# Design review: a nanobody against a bacterial PIN domain nuclease

The starting design was a 124-residue nanobody that set all three CDR loops against a largely helical face of a bacterial PIN domain nuclease.

Target sequence: MIHLDTHVLAWLAGGHQSRIPAPVLDRIESEQVTYSPMARLELSYLHEIGRIAHPADRVLSHLRRTIGAGEDGTAFPDVVEEACRLEWTRDPFDRLIAAQAIAAGCPLATGDRILREALPDHTVWGPTSQK

Starting design: EVQLLESGGGEVQPGGSLRLSCAASGFRMSIAPLSWYRQAPGKQREWVSYITKGGDTGYAESVKGRFTISRDNAKNTLYLQMSSLRAEDTAVYYCAKSFLNLAPEDDDEAYLVWGQGTLVTVKP

Modelled complex:
């Protein structure tokens, strides 16, 4: 099982596989794909502020039908307890998304350098990122 | 770049069968939303079938029970097995990759990348 952050969800929905490193695509292909409820909220926020054209439920329904992406069901108090330990970030979306993956015992696919540097044992990306 | 190339079209008698292929490059078909569409002469393009990553399939009512969509991830190839063909199945058949346009300045709900198409002719 692999968790996807909000950017990876958007890139898959938008058809931009080339922005996702091969190691992440390999896991998306072979494993069950999941995401945090906070990623759903972030997609909703991005739509509200005009950064994406579709509501979160539209994006996530598309991914559910096409790649079987599901929302993680780890209990929110357990996620929050894990999030409280992630003192190195002030971004509540990143913090709770990463905490969800940790609490679920799953790696998070993310290109975010801060997350990858802070959580090398809990994140996956490419061996050498170019952007 | 994403490329789709259809093949396997031809002439067939009513009640006959054909297998269409769609060779894909530039993306992993195993994790992409894929569909077949068709366009009869002088008619609008219509959806025929889809397949998901998990192998769930759907069919237009006009082809249900007669057509089967499948794929071979190792060959990056999508298939449409057509049987019990009828004259109204005569069309150019396209495979398509669909995705959402997420750009806020464009309000189209979905984008399709198309192949060149392959002609299927069912004799009267």
């Amino acid at each position: 099982m692999i968790h996807l952050d909000t950017h990876v969800l958007a890139w898959l929905a938008g058809g931009h596989q080339s922005r996702i490193p091969a190691p992440v695509l390999d896991r998306i292909e072979s494993e069950q794909v999941t995401y945090s409820p906070m990623a759903r909220l972030e997609l909703s926020y991005l739509h509200e502020i005009g950064r994406i054209a579709h509501p979160a439920d539209r994006v996530l329904s598309h991914l559910r039908r096409t790649i079987g992406a599901g929302e993680d069901g780890t209990a929110f108090p357990d996620v929050v307890e894990e999030a409280c330990r992630l003192e190195w970030t002030r971004d509540p979306f990143d913090r709770l998304i990463a905490a969800q993956a940790i609490a679920a015992g799953c790696p998070l696919a993310t290109g975010d350098r801060i997350l990858r540097e802070a959580l090398p044992d809990h994140t996956v990306w490419g061996p050498t990122s170019q952007k | 770049e994403v490329q789709l190339l259809e093949s396997g079209g031809g002439e067939v008698q009513p009640g006959g069968s054909l297998r269409l292929s769609c060779a894909a490059s530039g993306f992993r078909m195993s994790i992409a939303p894929l569909s077949w569409y068709r366009q009869a002469p002088g008619k609008q393009r219509e959806w025929v079938s889809y397949i998901t990553k998990g192998g769930d399939t759907g069919y237009a009512e006009s082809v249900k029970g007669r057509f089967t969509i499948s794929r071979d991830n190792a060959k990056n190839t999508l298939y449409l097995q057509m049987s019990s063909l009828r004259a109204e199945d005569t069309a150019v058949y396209y495979c398509a990759k669909s995705f959402l346009n997420l750009a806020p300045e464009d309000d189209d709900e979905a984008y399709l990348v198309w192949g060149q198409g392959t002609l299927v002719t069912v004799k009267p």

Residues are numbered sequentially along each chain, without an antibody scheme. In CDR1, Arg28 formed salt bridges with target Asp26 and Glu29, while Ser30 and Ile31 rested on the same helix. Lys53 in CDR2 hydrogen-bonded to the target's backbone. In CDR3, Leu100 and Leu102 made backbone hydrogen bonds with target Ala13 and Ala53, respectively, and Glu109 paired with target Arg58.

All structures and outcomes here came from computation, not from experiment.

## L102I

The L102I variant was predicted to bind about as well as the starting design. Leucine had lain against target Ala10 and His54. Isoleucine kept Ala10 and the backbone bond to Ala53, trading His54 for Ala13, Gly14 and Ile52. Either branched hydrophobic side chain seemed to fit, and leucine stayed.

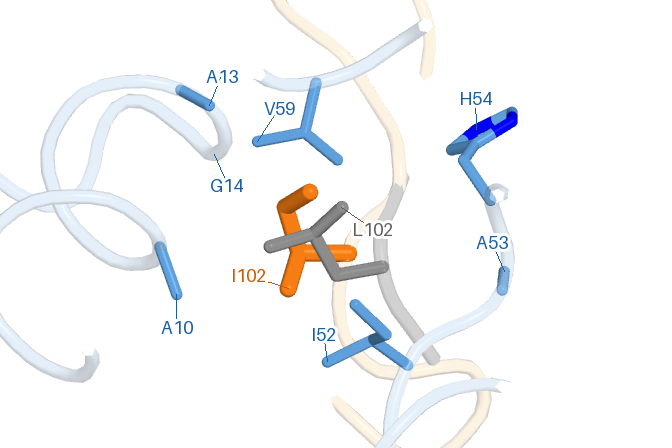
L102I near target Ala10, Ala53 and His54, with the old side chain gray, the new one orange and target residues blue. Dashes in these pictures mark polar contacts in a single prediction; the text counts only contacts that most of the models share.

## L102E and P104Q

The verdict on L102E with P104Q was reduced predicted binding. The original residues had contacted target Ala10, His54 and the Gly50–Arg51 loop, but the variant could not be placed reliably. Burying a charge in leucine's place may have been costly, although neither substitution was tested alone. Both were dropped.

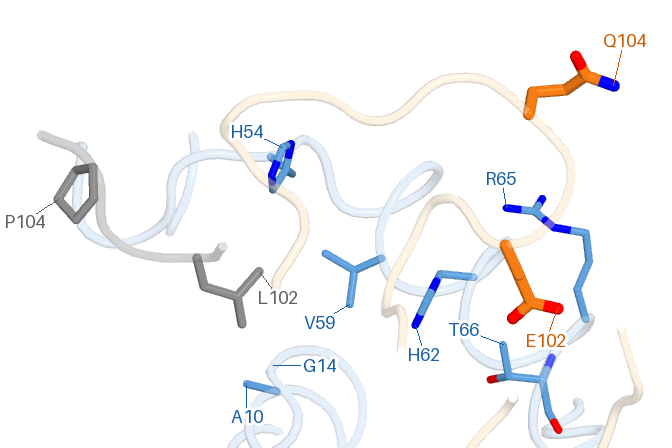
L102E and P104Q laid onto the earlier pose, with target Ala10, Gly14, His54 and His62.

## P104G

P104G was informative because it hardly moved predicted binding. Proline had leaned on target Gly50 and Arg51, whereas glycine only grazed Ala53, suggesting that the ring's contacts contributed little. The starting design remained the working design.

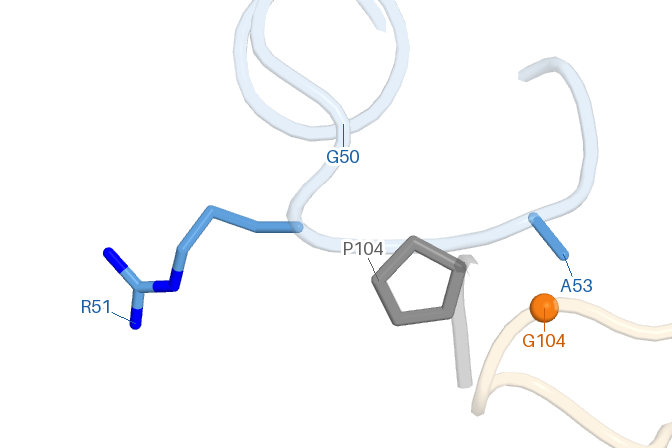
P104G beside target Gly50, Arg51 and Ala53.

## R28H and D108G

The variant with R28H and D108G was modelled as a worse binder than the working design, and its pose was uncertain. Binder Asp108 had made no stable contact, while Arg28 had bridged target Asp26 and Glu29. Histidine, shorter and mostly neutral, probably served that acidic pair poorly. Neither substitution was kept.

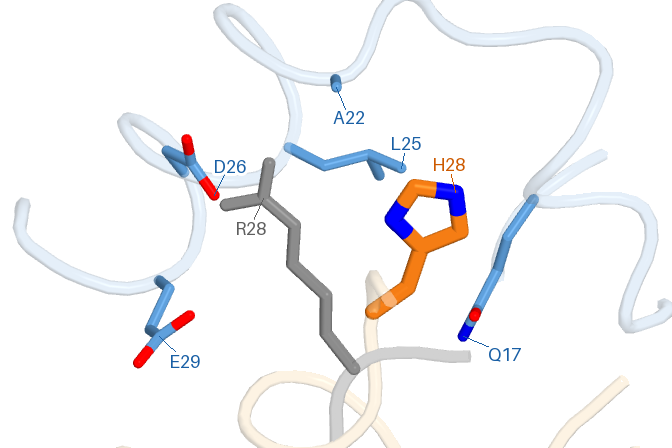
R28H with target Gln17, Leu25, Asp26 and Glu29.

## A32L and F99D

For A32L with F99D, the verdict was greatly improved predicted binding. Ala32 had skimmed target Gln17, and leucine added light contact with Thr66 and Ile67. Phe99 had covered target Gly14 and Gly15, while aspartate lay against Gly14. Nearby, binder Leu100 settled against target Ala13, and binder Leu102 against target Gly14. Removing the ring may have helped CDR3 seat itself, but the credit could not be divided. Both substitutions entered the working design.

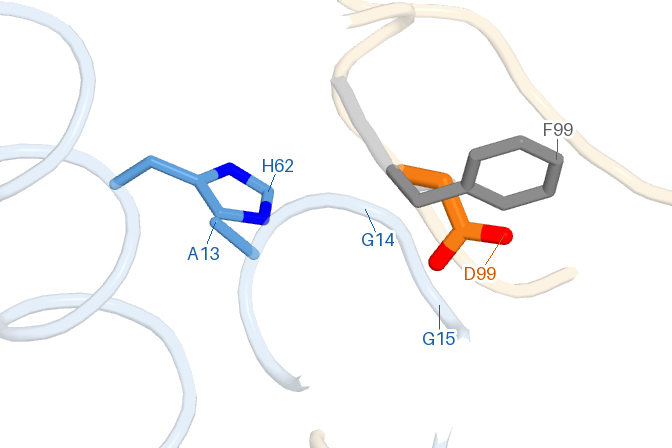
F99D with target Ala13, Gly14, Gly15 and His62.

## L32F

L32F deserved a look because it impaired predicted binding. Phenylalanine pressed against target Gln17, Thr66 and Ile67, which leucine had only brushed, and also reached Leu12. More contact did not help, perhaps because the rigid ring crowded the site. Leu32 stayed.

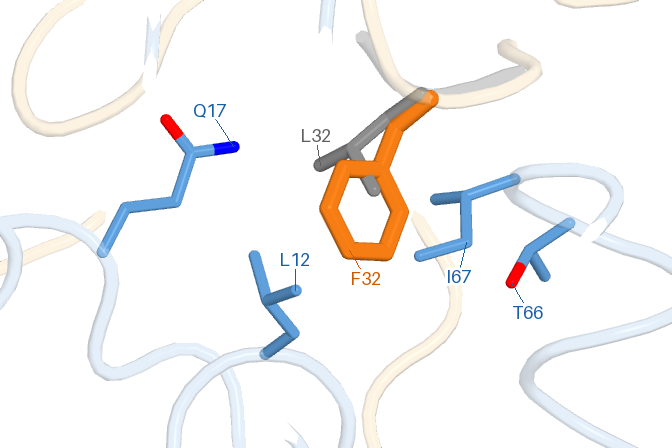
L32F among target Leu12, Gln17, Thr66 and Ile67.

## R28N and L100M

With R28N and L100M, the nanobody was predicted to bind far worse than the working design. No dependable pose emerged. Asparagine lacked the charge for Arg28's salt bridges, and flexible methionine may have fitted less well than Leu100 against target His54, Val59 and His62. Either could have contributed, and both were discarded.

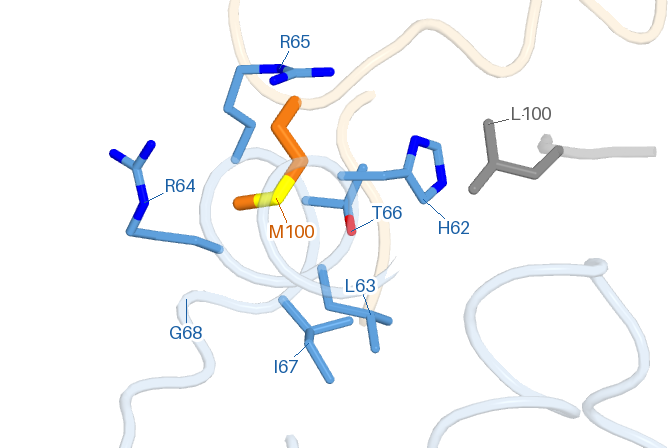
L100M laid onto the earlier pose, with target His62, Arg65, Thr66 and Ile67.

## S98E and A103D

The computed verdict on S98E with A103D was improved binding. Ser98 had scarcely reached target His62, whereas glutamate formed a salt bridge with Arg65. Binder position 103 stayed at the fringe of target Ala53, and Pro104 gained contact with target Arg51 and Ile52. The new charge pair was a plausible cause, though it was never isolated. Both substitutions were carried forward.

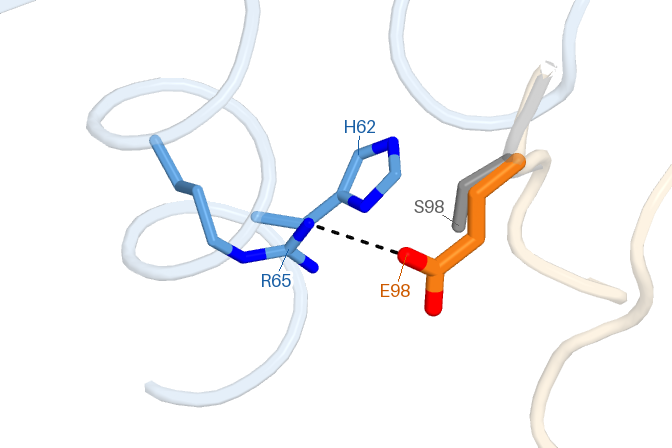
S98E with target His62 and Arg65.

## F27W and R28Y

F27W with R28Y was notable for severely impairing predicted binding. Phe27 had rested on target Gln17, and Arg28 had held Asp26 and Glu29. The new side chains could not be located with confidence, but added bulk and lost positive charge plausibly suited this acidic helix badly. The working design was unchanged.

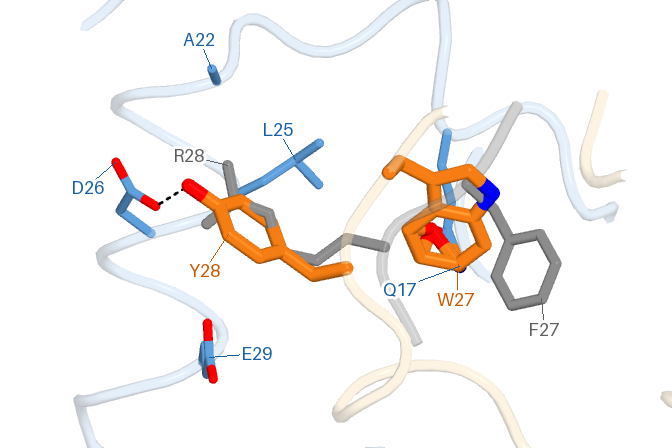
F27W and R28Y with target Gln17, Leu25, Asp26 and Glu29.

## K97Y and D99Q

The variant carrying K97Y and D99Q was expected to be about as good a binder as the working design. Tyrosine lost Lys97's faint contact with target Gly15, while glutamine lay against Gly14 and Gly15 as aspartate had. Negative charge at binder position 99 therefore appeared dispensable. Neither substitution was adopted.

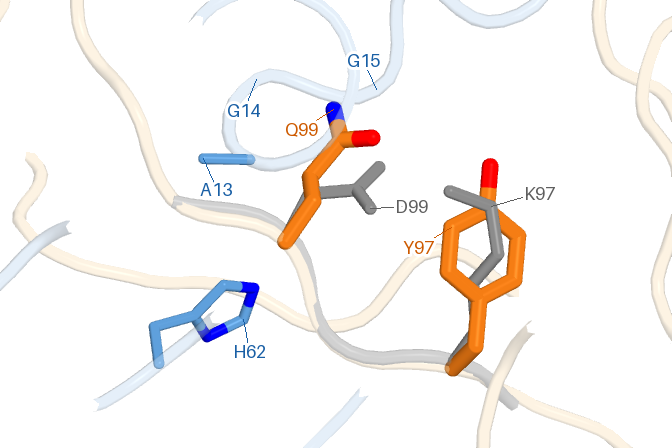
K97Y and D99Q with target Ala13, Gly14, Gly15 and His62.

## I31D and L102M

The verdict on I31D with L102M was sharply reduced predicted binding, with no trustworthy pose. Ile31 had nestled against target Gln17, Ile28 and Glu29, so aspartate may have both removed hydrophobic contact and repelled Glu29. Methionine also replaced the branched leucine that had met target Ala10, Gly14 and His54. The pair was set aside.

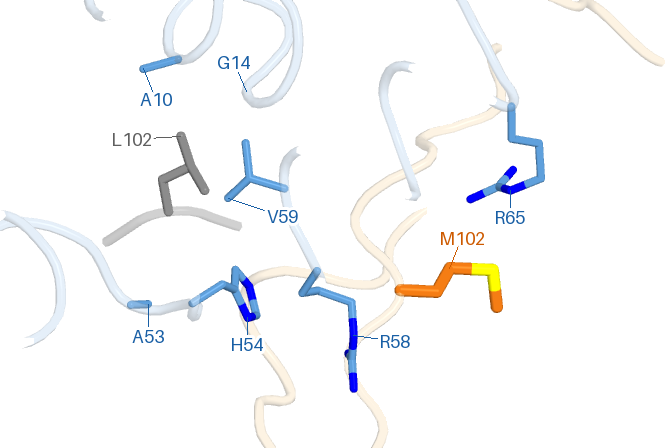
L102M laid onto the earlier pose, with target Ala10, Gly14, Ala53 and His54.

## P33S

P33S was instructive because it left predicted binding about where it was. Serine kept proline's contact with target Thr66 and added hydrogen bonds to the backbone of Arg65 and Thr66. These may merely have replaced bonds to water, giving no net benefit. The substitution was not taken up.

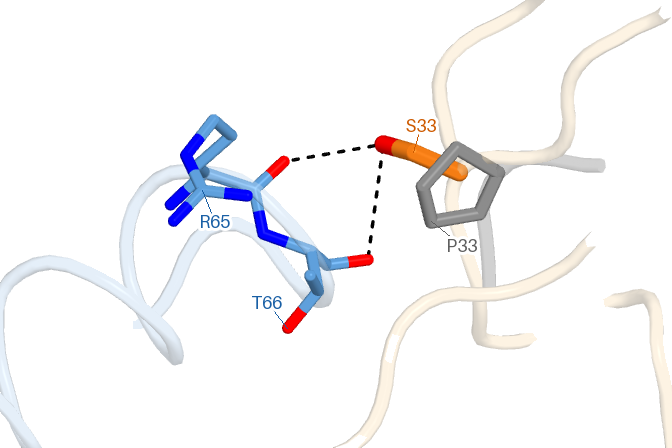
P33S beside target Arg65 and Thr66.

## F27H and E109Q

The F27H and E109Q variant was computed to be a far worse binder than the working design. Histidine preserved Phe27's contact with target Gln17. Glutamine, however, lost Glu109's salt bridge to target Arg58 and its backbone hydrogen bond to His54. This pointed toward the lost charge without clearing F27H, and neither substitution was retained.

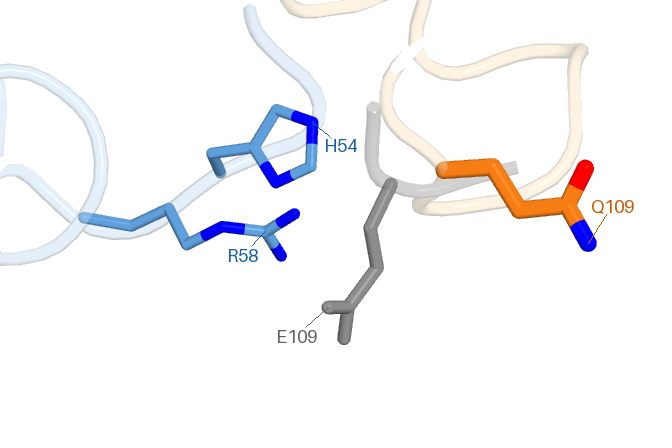
E109Q with target His54 and Arg58.

## R28K and L102G

For R28K with L102G, the prediction was reduced binding. Lysine maintained the salt bridges to target Asp26 and Glu29. Glycine hydrogen-bonded to target His54 but gave up leucine's side-chain contacts and the backbone bond with Ala53. The missing leucine seemed the likelier cause, and both substitutions were dropped.

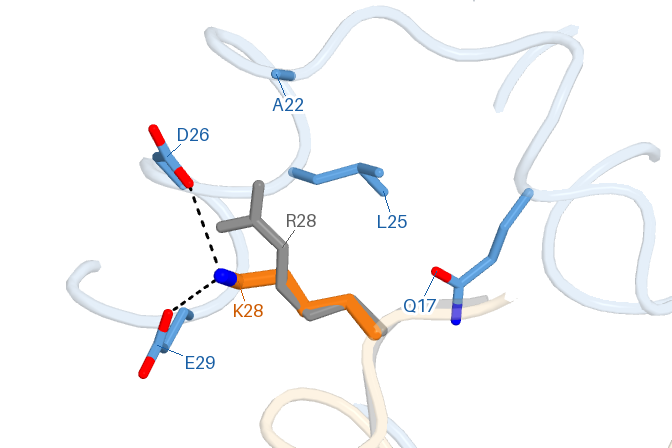
R28K with target Leu25, Asp26 and Glu29.

## G54L and D99Y

G54L with D99Y merited attention because it greatly weakened modelled binding. Leucine brushed target Thr66, Ile67 and Gly68, where glycine had made no lasting contact. Tyrosine sat on Gly14 and Gly15 like aspartate, but binder Leu100 no longer rested against target Ala13. An aromatic ring at binder position 99 may have hindered seating, though losing the flexibility of Gly54 could also have mattered. Neither was kept.

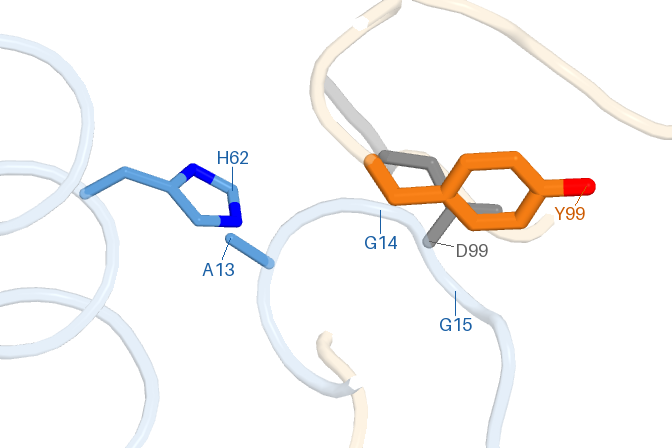
D99Y with target Ala13, Gly14, Gly15 and His62.

## P33R

The P33R variant was predicted to be a better binder than the working design. Proline had contacted only target Thr66, whereas arginine lay along Arg65 and Thr66 and formed a backbone hydrogen bond with the latter. Serine had made that bond without benefit, so the longer side chain's added contact may have been the difference, apparently outweighing the like charge of target Arg65. P33R was carried forward.

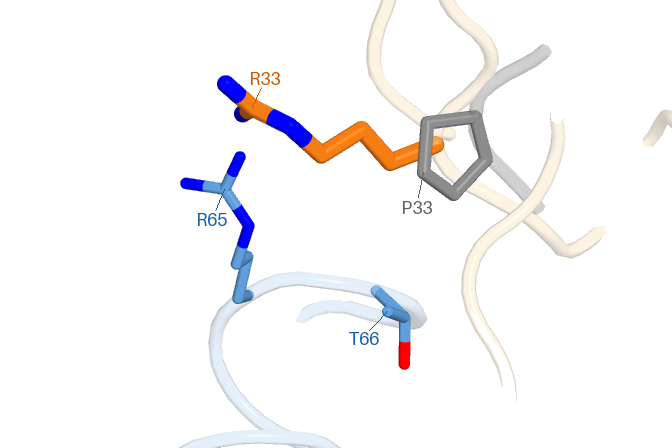
P33R beside target Arg65 and Thr66.

## A32L, P33R, S98E, F99D and A103D together

The best design overall combined these five substitutions. It was predicted to bind far better than the starting design, with a confidently modelled interface.

Final design: EVQLLESGGGEVQPGGSLRLSCAASGFRMSILRLSWYRQAPGKQREWVSYITKGGDTGYAESVKGRFTISRDNAKNTLYLQMSSLRAEDTAVYYCAKEDLNLDPEDDDEAYLVWGQGTLVTVKP

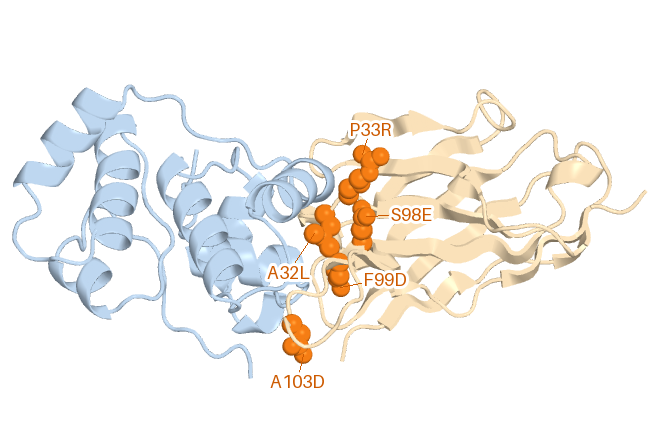
The whole final complex, with the target pale blue, the binder pale orange and side chains that differ from the start as orange spheres.

## What the predictions favored

In CDR1, the predictions favored a positive residue at position 28, facing target Asp26 and Glu29, and a hydrophobic one at 31, though both inferences rested on paired substitutions. Single substitutions supported leucine over phenylalanine at binder position 32, and arginine over proline or serine at 33. Binder Ser30 and Lys53 supplied hydrogen bonds but were never varied.

In CDR3, the better designs had branched hydrophobic residues at 100 and 102, with backbone bonds to target Ala13 and Ala53, and a polar, nonaromatic residue at 99. Glutamate at 98 complemented target Arg65. Binder Glu109 also seemed worth keeping, although it was not among the final model's main contacts, while position 104 tolerated glycine.

The predictions argued against neutralizing binder positions 28 or 109, placing acids at 31 or 102, removing the side chain at 102, and putting aromatic rings at 32 or 99. Of these warnings, only the one at 32 came from an isolated substitution.